# Binding along a strand of a Bacillus protein

The binder covers an exposed strand, a neighbouring helix and nearby loops of its target, a cytoplasmic protein from Bacillus (possibly a single domain of it). All structures and effects described here come from models, and none has been tested by experiment.

Target sequence: MQTVIKKKVYHIIYTIISPLGEKYRPEEIQLYATSEEEAVQTIELEIRRRMGTKYQIEVTCLNIDLSKPCQMTLF

Starting binder: NNFSEGELVDATVVADIEFDGKKYRIMTVARNITLKGVKEAEKRMKKRAKQIIKILEKRSGSSKYYKMDLRLSLKGAGGEEKIDILEERLAQ

Predicted structure:
Amino acid sequence: MQTVIKKKVYHIIYTIISPLGEKYRPEEIQLYATSEEEAVQTIELEIRRRMGTKYQIEVTCLNIDLSKPCQMTLF
Amino acid sequence: NNFSEGELVDATVVADIEFDGKKYRIMTVARNITLKGVKEAEKRMKKRAKQIIKILEKRSGSSKYYKMDLRLSLKGAGGEEKIDILEERLAQ
Repeated sequence: MQTVIKKKVYHIIYTIISPLGEKYRPEEIQLYATSEEEAVQTIELEIRRRMGTKYQIEVTCLNIDLSKPCQMTLF
Repeated sequence: NNFSEGELVDATVVADIEFDGKKYRIMTVARNITLKGVKEAEKRMKKRAKQIIKILEKRSGSSKYYKMDLRLSLKGAGGEEKIDILEERLAQ
């Protein structure tokens, strides 16, 4: 019997601020991952690859699907 | 809180919500922020957690009871990790 690791859709919001204080517009993305930790790490590594390690970054991960408008319009 | 003012830290803020028998997690990782920045990240997490609980109530039509745990972990330039655990529960 094979064990299957389930992937979920995670919703990511991230913000980057340069060492000189320039604040980039917050970005939202969705990605498949096995955990919140994996999802956050994936985004953090990509930002580090593109921008290096001197930037201030903030990465937020949610395991709730916010793409269903009829449910969201109740707020 | 053994970190000095102006020291840059890495922070992890986690909110765990249990609602209607289901578990949800919000996780924020912040790099190279001040202690003021940590306070703001915690404030944002509390606001987000409350907003999510409201969404869950509307989706399910379920009772008002829920459980929420908020945790904070800091890592400073000295390599030491300090973890503060905050727990919040809504009593009936």

The binder's second strand pairs with the target's strand, and its first helix lies alongside. Each step makes replacements in the binder and is compared with the best design so far.

## The paired strands

Step 1 changes M to F at position 27 and R to E at 59. M27 touches target E36, E37 and V40, its backbone bonding to C61; R59 bonds to target D65's backbone. Does the binder stick better?

Prediction: No, binding gets worse. F27 keeps the methionine's contacts, but E59 loses its bond, and binder R25 loses its salt bridge to target E37. Either replacement could be responsible.

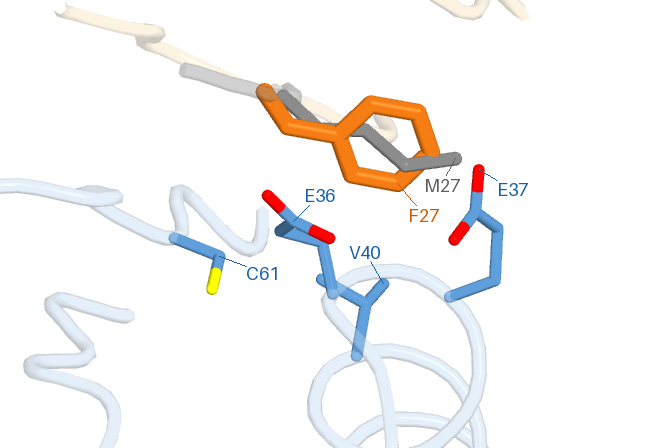
M to F at 27 beside target E36, E37, V40 and C61, with the old side chain gray, the new orange and target residues blue. Each close-up shows one of several predicted models, with close polar atoms joined by dashes; the text follows the consensus of the predictions, so the two can differ.

Step 2 changes A to R at position 30, which rests against target E58. Is this an improvement or a liability?

Prediction: It improves binding, and R30 is carried forward. The arginine still touches E58, reaches target I17 and hydrogen-bonds to Q56. Its length and polar tip probably engage surface that alanine cannot reach.

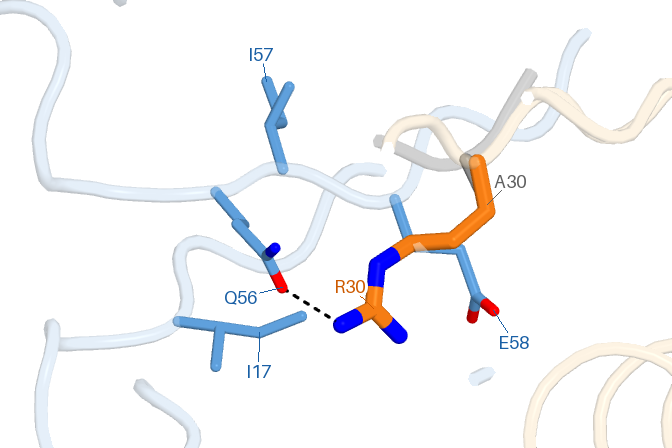
A to R at 30, with target I17, Q56, I57 and E58.

Step 3 changes I to M at position 26, a strand residue touching target L62. Does this strengthen binding?

Prediction: No, binding stays about the same, so I26 remains. Methionine also touches L62, apparently an even exchange of hydrophobic side chains.

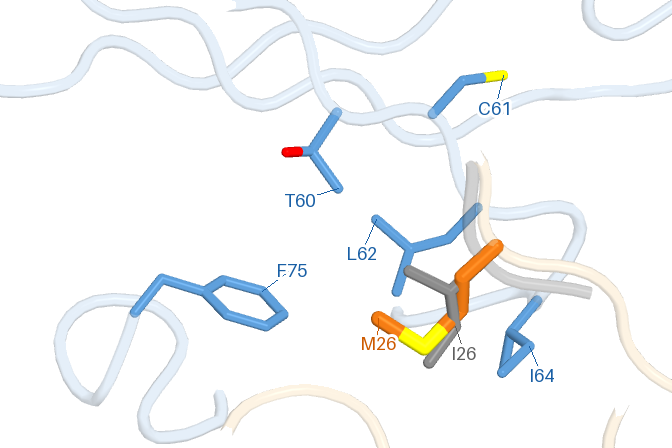
I to M at 26, with target T60, C61, L62, I64 and F75.

Step 4 changes M to R at position 27 and R to G at 31. M27 lies against target E36 and E37; R31 forms a salt bridge with E44. Would binding be unaffected?

Prediction: No, it would drop sharply. R27 keeps the backbone bond to target C61 and touches E37, while G31 only grazes the target. The lost bridge and glycine's flexibility within a strand are plausible causes, though R27 may contribute.

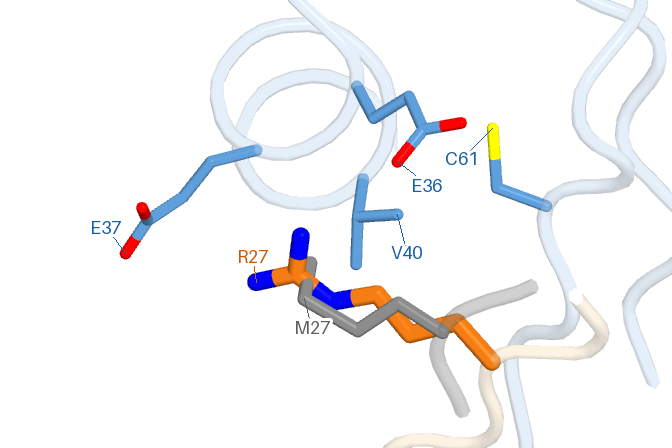
M to R at 27, with target E36, E37, V40 and C61.

Step 5 changes Y to W at position 24 and I to L at 26, which touch target I64 and L62 respectively. Does this reduce binding?

Prediction: Yes, greatly. Both new residues keep the same partners, so the contacts do not explain the loss.

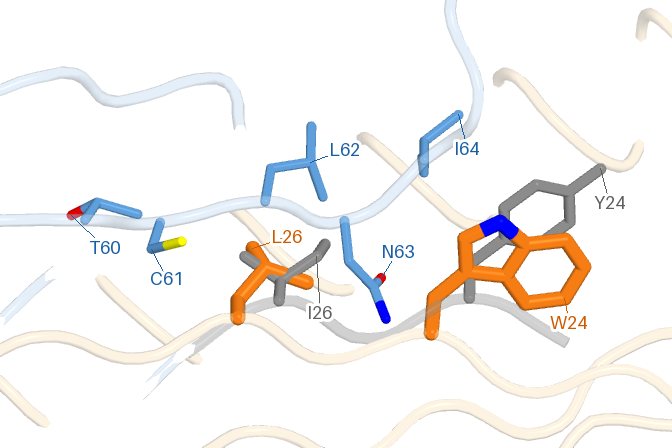
Y to W at 24 and I to L at 26, with target T60 through I64.

## Where strand and helix meet the target

Step 6 changes R to M at position 30 and R to I at 48. R30 touches target I17 and E58 and bonds to Q56. R48, on the helix, bridges to target E58, bonds to T60 and touches F75. Would binding rise or fall?

Prediction: Probably neither, and both arginines stay. M30 keeps only E58, while I48 sits against target L74 and F75. Hydrophobic contact and a regained bridge from binder R25 to target E37 may offset the lost polar bonds.

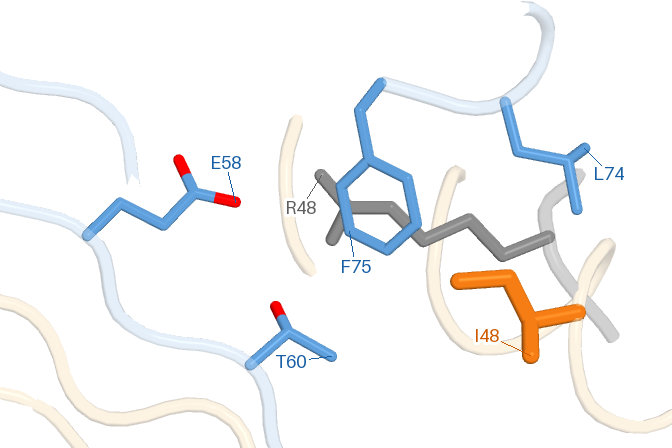
R to I at 48, with target E58, T60, L74 and F75.

Step 7 changes R to H at position 30 and I to N at 55. R30 meets target I17, Q56 and E58; I55, on the helix, has no stable partner. Does the binder hold on better?

Prediction: No, binding is far worse. H30 touches only E58, and N55 brushes target L74. M30 lost the same contacts in a neutral pair, so histidine's shape or asparagine's poor fit in a helix may matter more.

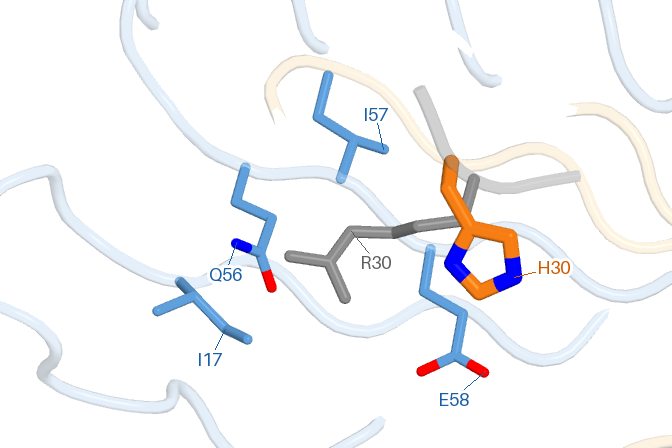
R to H at 30, with target I17, Q56, I57 and E58.

Step 8 changes M to E at position 27, beside target E36 and E37, and R to E at 48, which bridges to target E58. Does this help or hinder binding?

Prediction: It is a severe liability, and the model finds no reliable binding arrangement. Both replacements put negative charge near target glutamates, so repulsion is a likely cause.

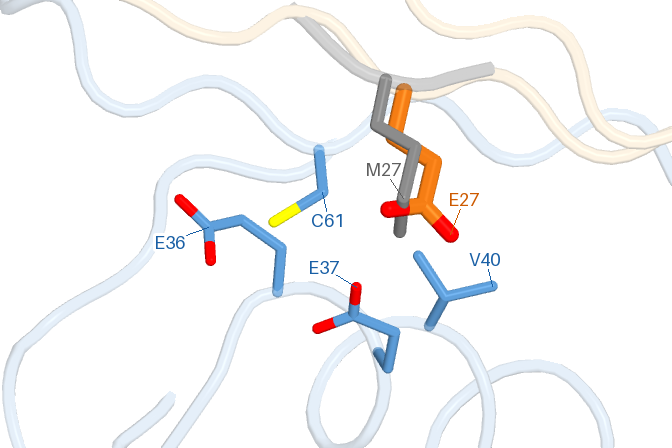
M to E at 27, with target E36, E37, V40 and C61.

Step 9 changes N to M at position 32 and I to K at 52. N32 makes a backbone hydrogen bond with target Q56; I52 leans on target I64. Is binding strengthened?

Prediction: No, it is much weaker, and the binder's placement becomes uncertain. Lysine's charge may suit the hydrophobic patch around I64 poorly, although M32 could share the blame.

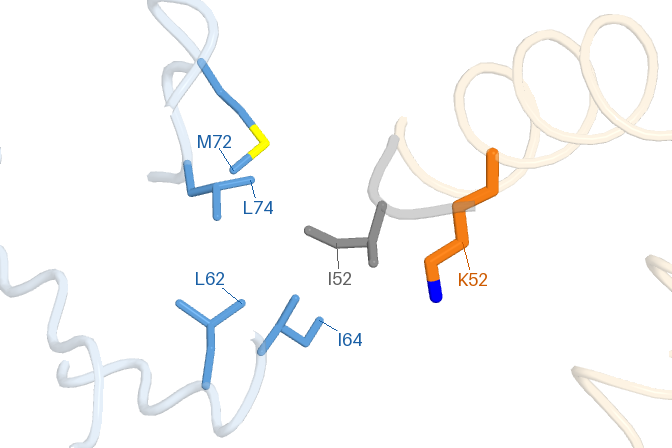
I to K at 52, overlaid on the earlier design's pose, with target L62, I64, M72 and L74.

Step 10 changes I to M at position 26, against target L62, and G to Q at 37, a helix position with no lasting target contact. Would binding be unaffected?

Prediction: No, it would rise, and both replacements are kept. M26 now reaches target T60 and F75 as well as L62, while Q37 skims Q56. Since M26 alone was neutral, the gain seems to need Q37, which may steady the helix better than glycine.

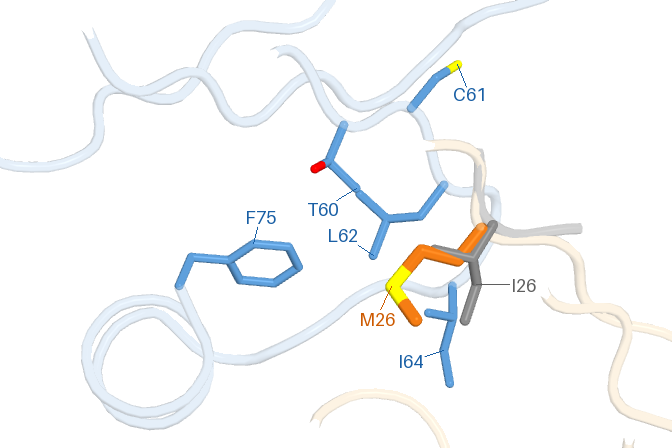
I to M at 26, with target T60, C61, L62, I64 and F75.

Step 11 changes R to G at position 44 and R to F at 48. Both arginines bridge to target E58. R44 also sits near the target's positive K23, while R48 bonds to L74's backbone and touches F75. Does this reduce binding?

Prediction: Yes, it does. G44 loses contact, and F48 settles against target I13, T60, L62 and L74. That packing apparently cannot make up for losing both bridges and putting glycine in a helix.

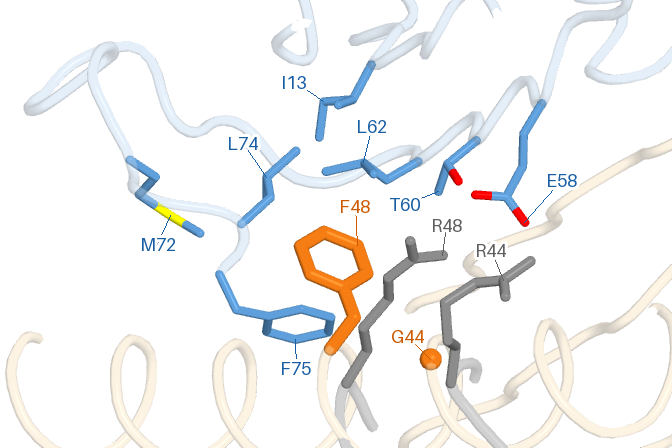
R to G at 44 and R to F at 48, with target I13, E58, T60, L62, M72, L74 and F75.

Step 12 changes R to L at position 25 and A to M at 41. R25 bridges to target E36 and makes backbone hydrogen bonds with N63; A41, on the helix, grazes target E58. Would binding go up or down?

Prediction: Most likely far down, with no dependable docking arrangement. Leucine cannot form the salt bridge, and methionine might crowd the interface; their effects cannot be separated.

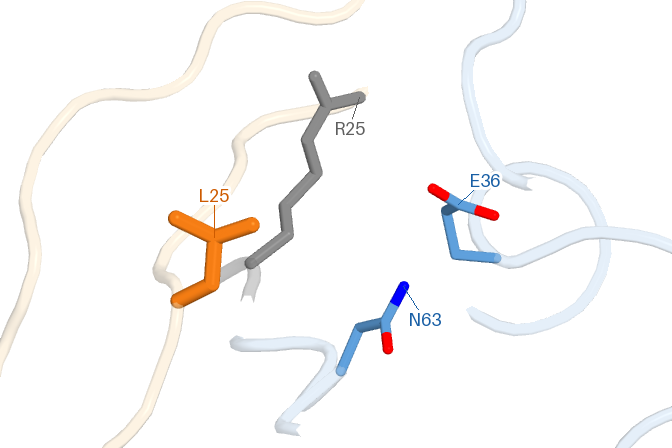
R to L at 25, with target E36 and N63.

Step 13 changes D to Y at position 16 and A to L at 41. D16, on the first strand, has no regular target contact; A41 just reaches target E58. Does the binder stick better?

Prediction: Yes, binding improves, and both replacements carry forward. Y16 still has no partner and L41 only brushes E58, so their contacts do not explain the gain. Elsewhere, binder R48 bonds to target T60, and binder I55 shifts from target C70 to Q71, suggesting an indirect effect.

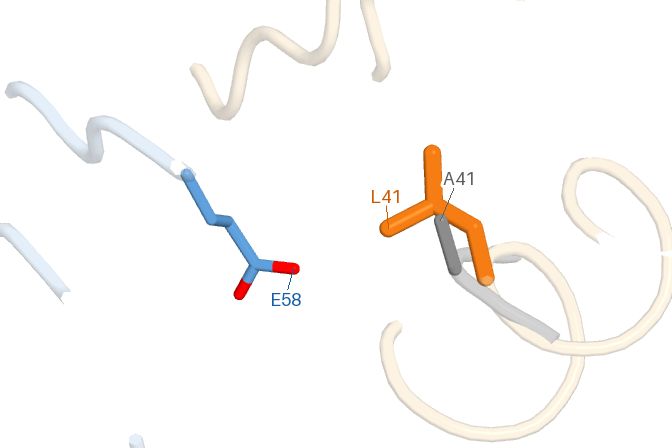
A to L at 41, with target E58.

Step 14 changes M to K at position 26 and V to P at 29. M26 nestles against target T60, L62 and F75; V29 touches V40 and pairs its backbone with V59. Is this an asset or a liability?

Prediction: A major liability, leaving the model unsure where the binder sits. Proline lacks the backbone NH used in strand pairing, and lysine brings charge to a hydrophobic patch. Either could disrupt the interface.

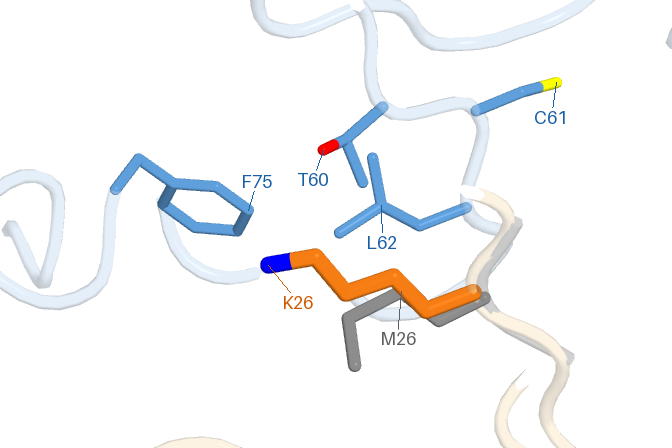
M to K at 26, overlaid on the earlier design's pose, with target T60, C61, L62 and F75.

## The helix and the target's tail

Step 15 changes R to Y at position 48. R48 bridges to target E58, bonds to T60 and L74's backbone, and lies against L74 and F75. Does this strengthen binding?

Prediction: No, binding weakens. Y48 keeps the packing but loses the polar bonds, although binder R30 now bridges to E58. Since I48 was tolerated alongside M30, the bulky ring may matter as well as the lost bonds.

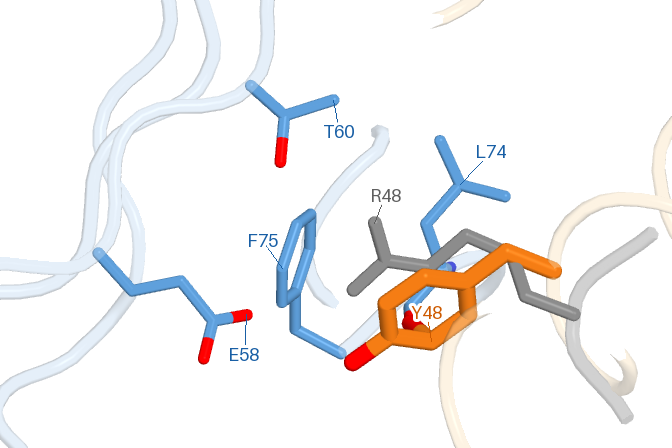
R to Y at 48, with target E58, T60, L74 and F75.

Step 16 changes K to F at position 23 and Q to H at 51. Binder K23 skims target N63, and Q51 touches target L74. Would binding be unaffected?

Prediction: Yes, essentially, and neither replacement is kept. F23 remains peripheral, while H51 retains L74 and adds target Q71, apparently to little benefit.

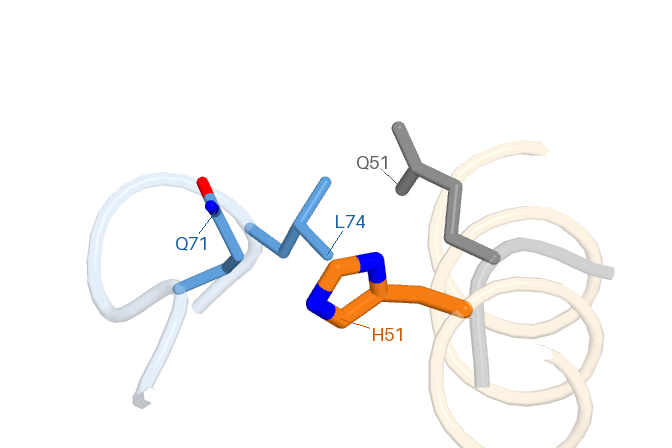
Q to H at 51, with target Q71 and L74.

Step 17 changes R to N at position 59, which hydrogen-bonds to the backbones of target D65 and K68. Does this reduce binding?

Prediction: No, binding holds, and R59 stays. The shorter asparagine only grazes D65, suggesting that these loop bonds contribute little.

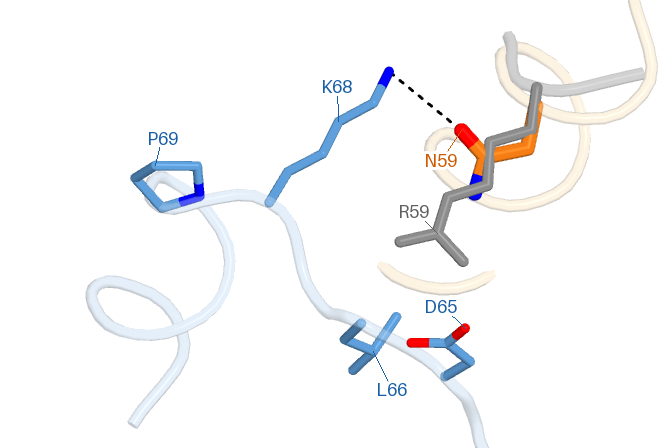
R to N at 59, with target D65, L66, K68 and P69.

## What the target wants

The best design comes from step 13 and carries Y16, M26, R30, Q37 and L41. It is predicted to bind far better than the starting binder, with a confidently modelled interface.

Final binder: NNFSEGELVDATVVAYIEFDGKKYRMMTVRRNITLKQVKELEKRMKKRAKQIIKILEKRSGSSKYYKMDLRLSLKGAGGEEKIDILEERLAQ

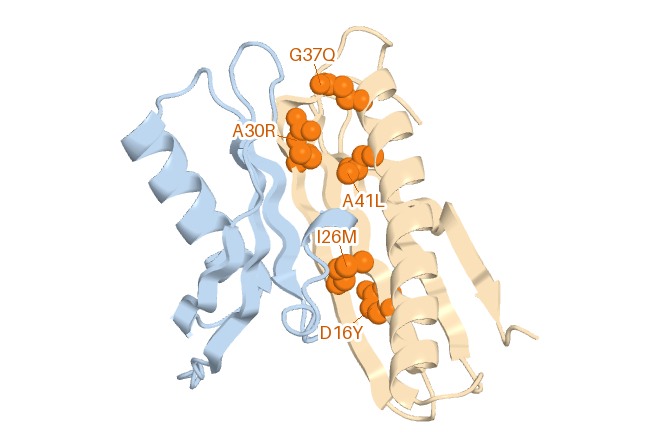
The final complex, with the target pale blue, the binder pale orange and side chains changed from the start as orange spheres.

The predictions favor an unbroken binder strand from positions 24 to 32, with the backbones of 25, 27 and 29 pairing with target N63, C61 and V59. They favor hydrophobic side chains at 24, 26 and 52, facing target L62, I64 and F75, with M27 and V29 against the target's helix.

Arginines suit the acidic surface: binder R25 meets target E36, R31 meets E44, and R44 and R48 meet E58. At 30, arginine does better than alanine, reaching target Q56. Q37, Y16 and L41 accompany predicted gains with little direct contact, while 23, 51 and 59 appear tolerant.

The models disfavor aromatic rings at 48. They also argue against glutamates facing the acidic surface, lysines in the hydrophobic patch, proline or glycine in the pairing strand, and W24 with L26, though these lessons come from paired replacements whose individual effects remain uncertain.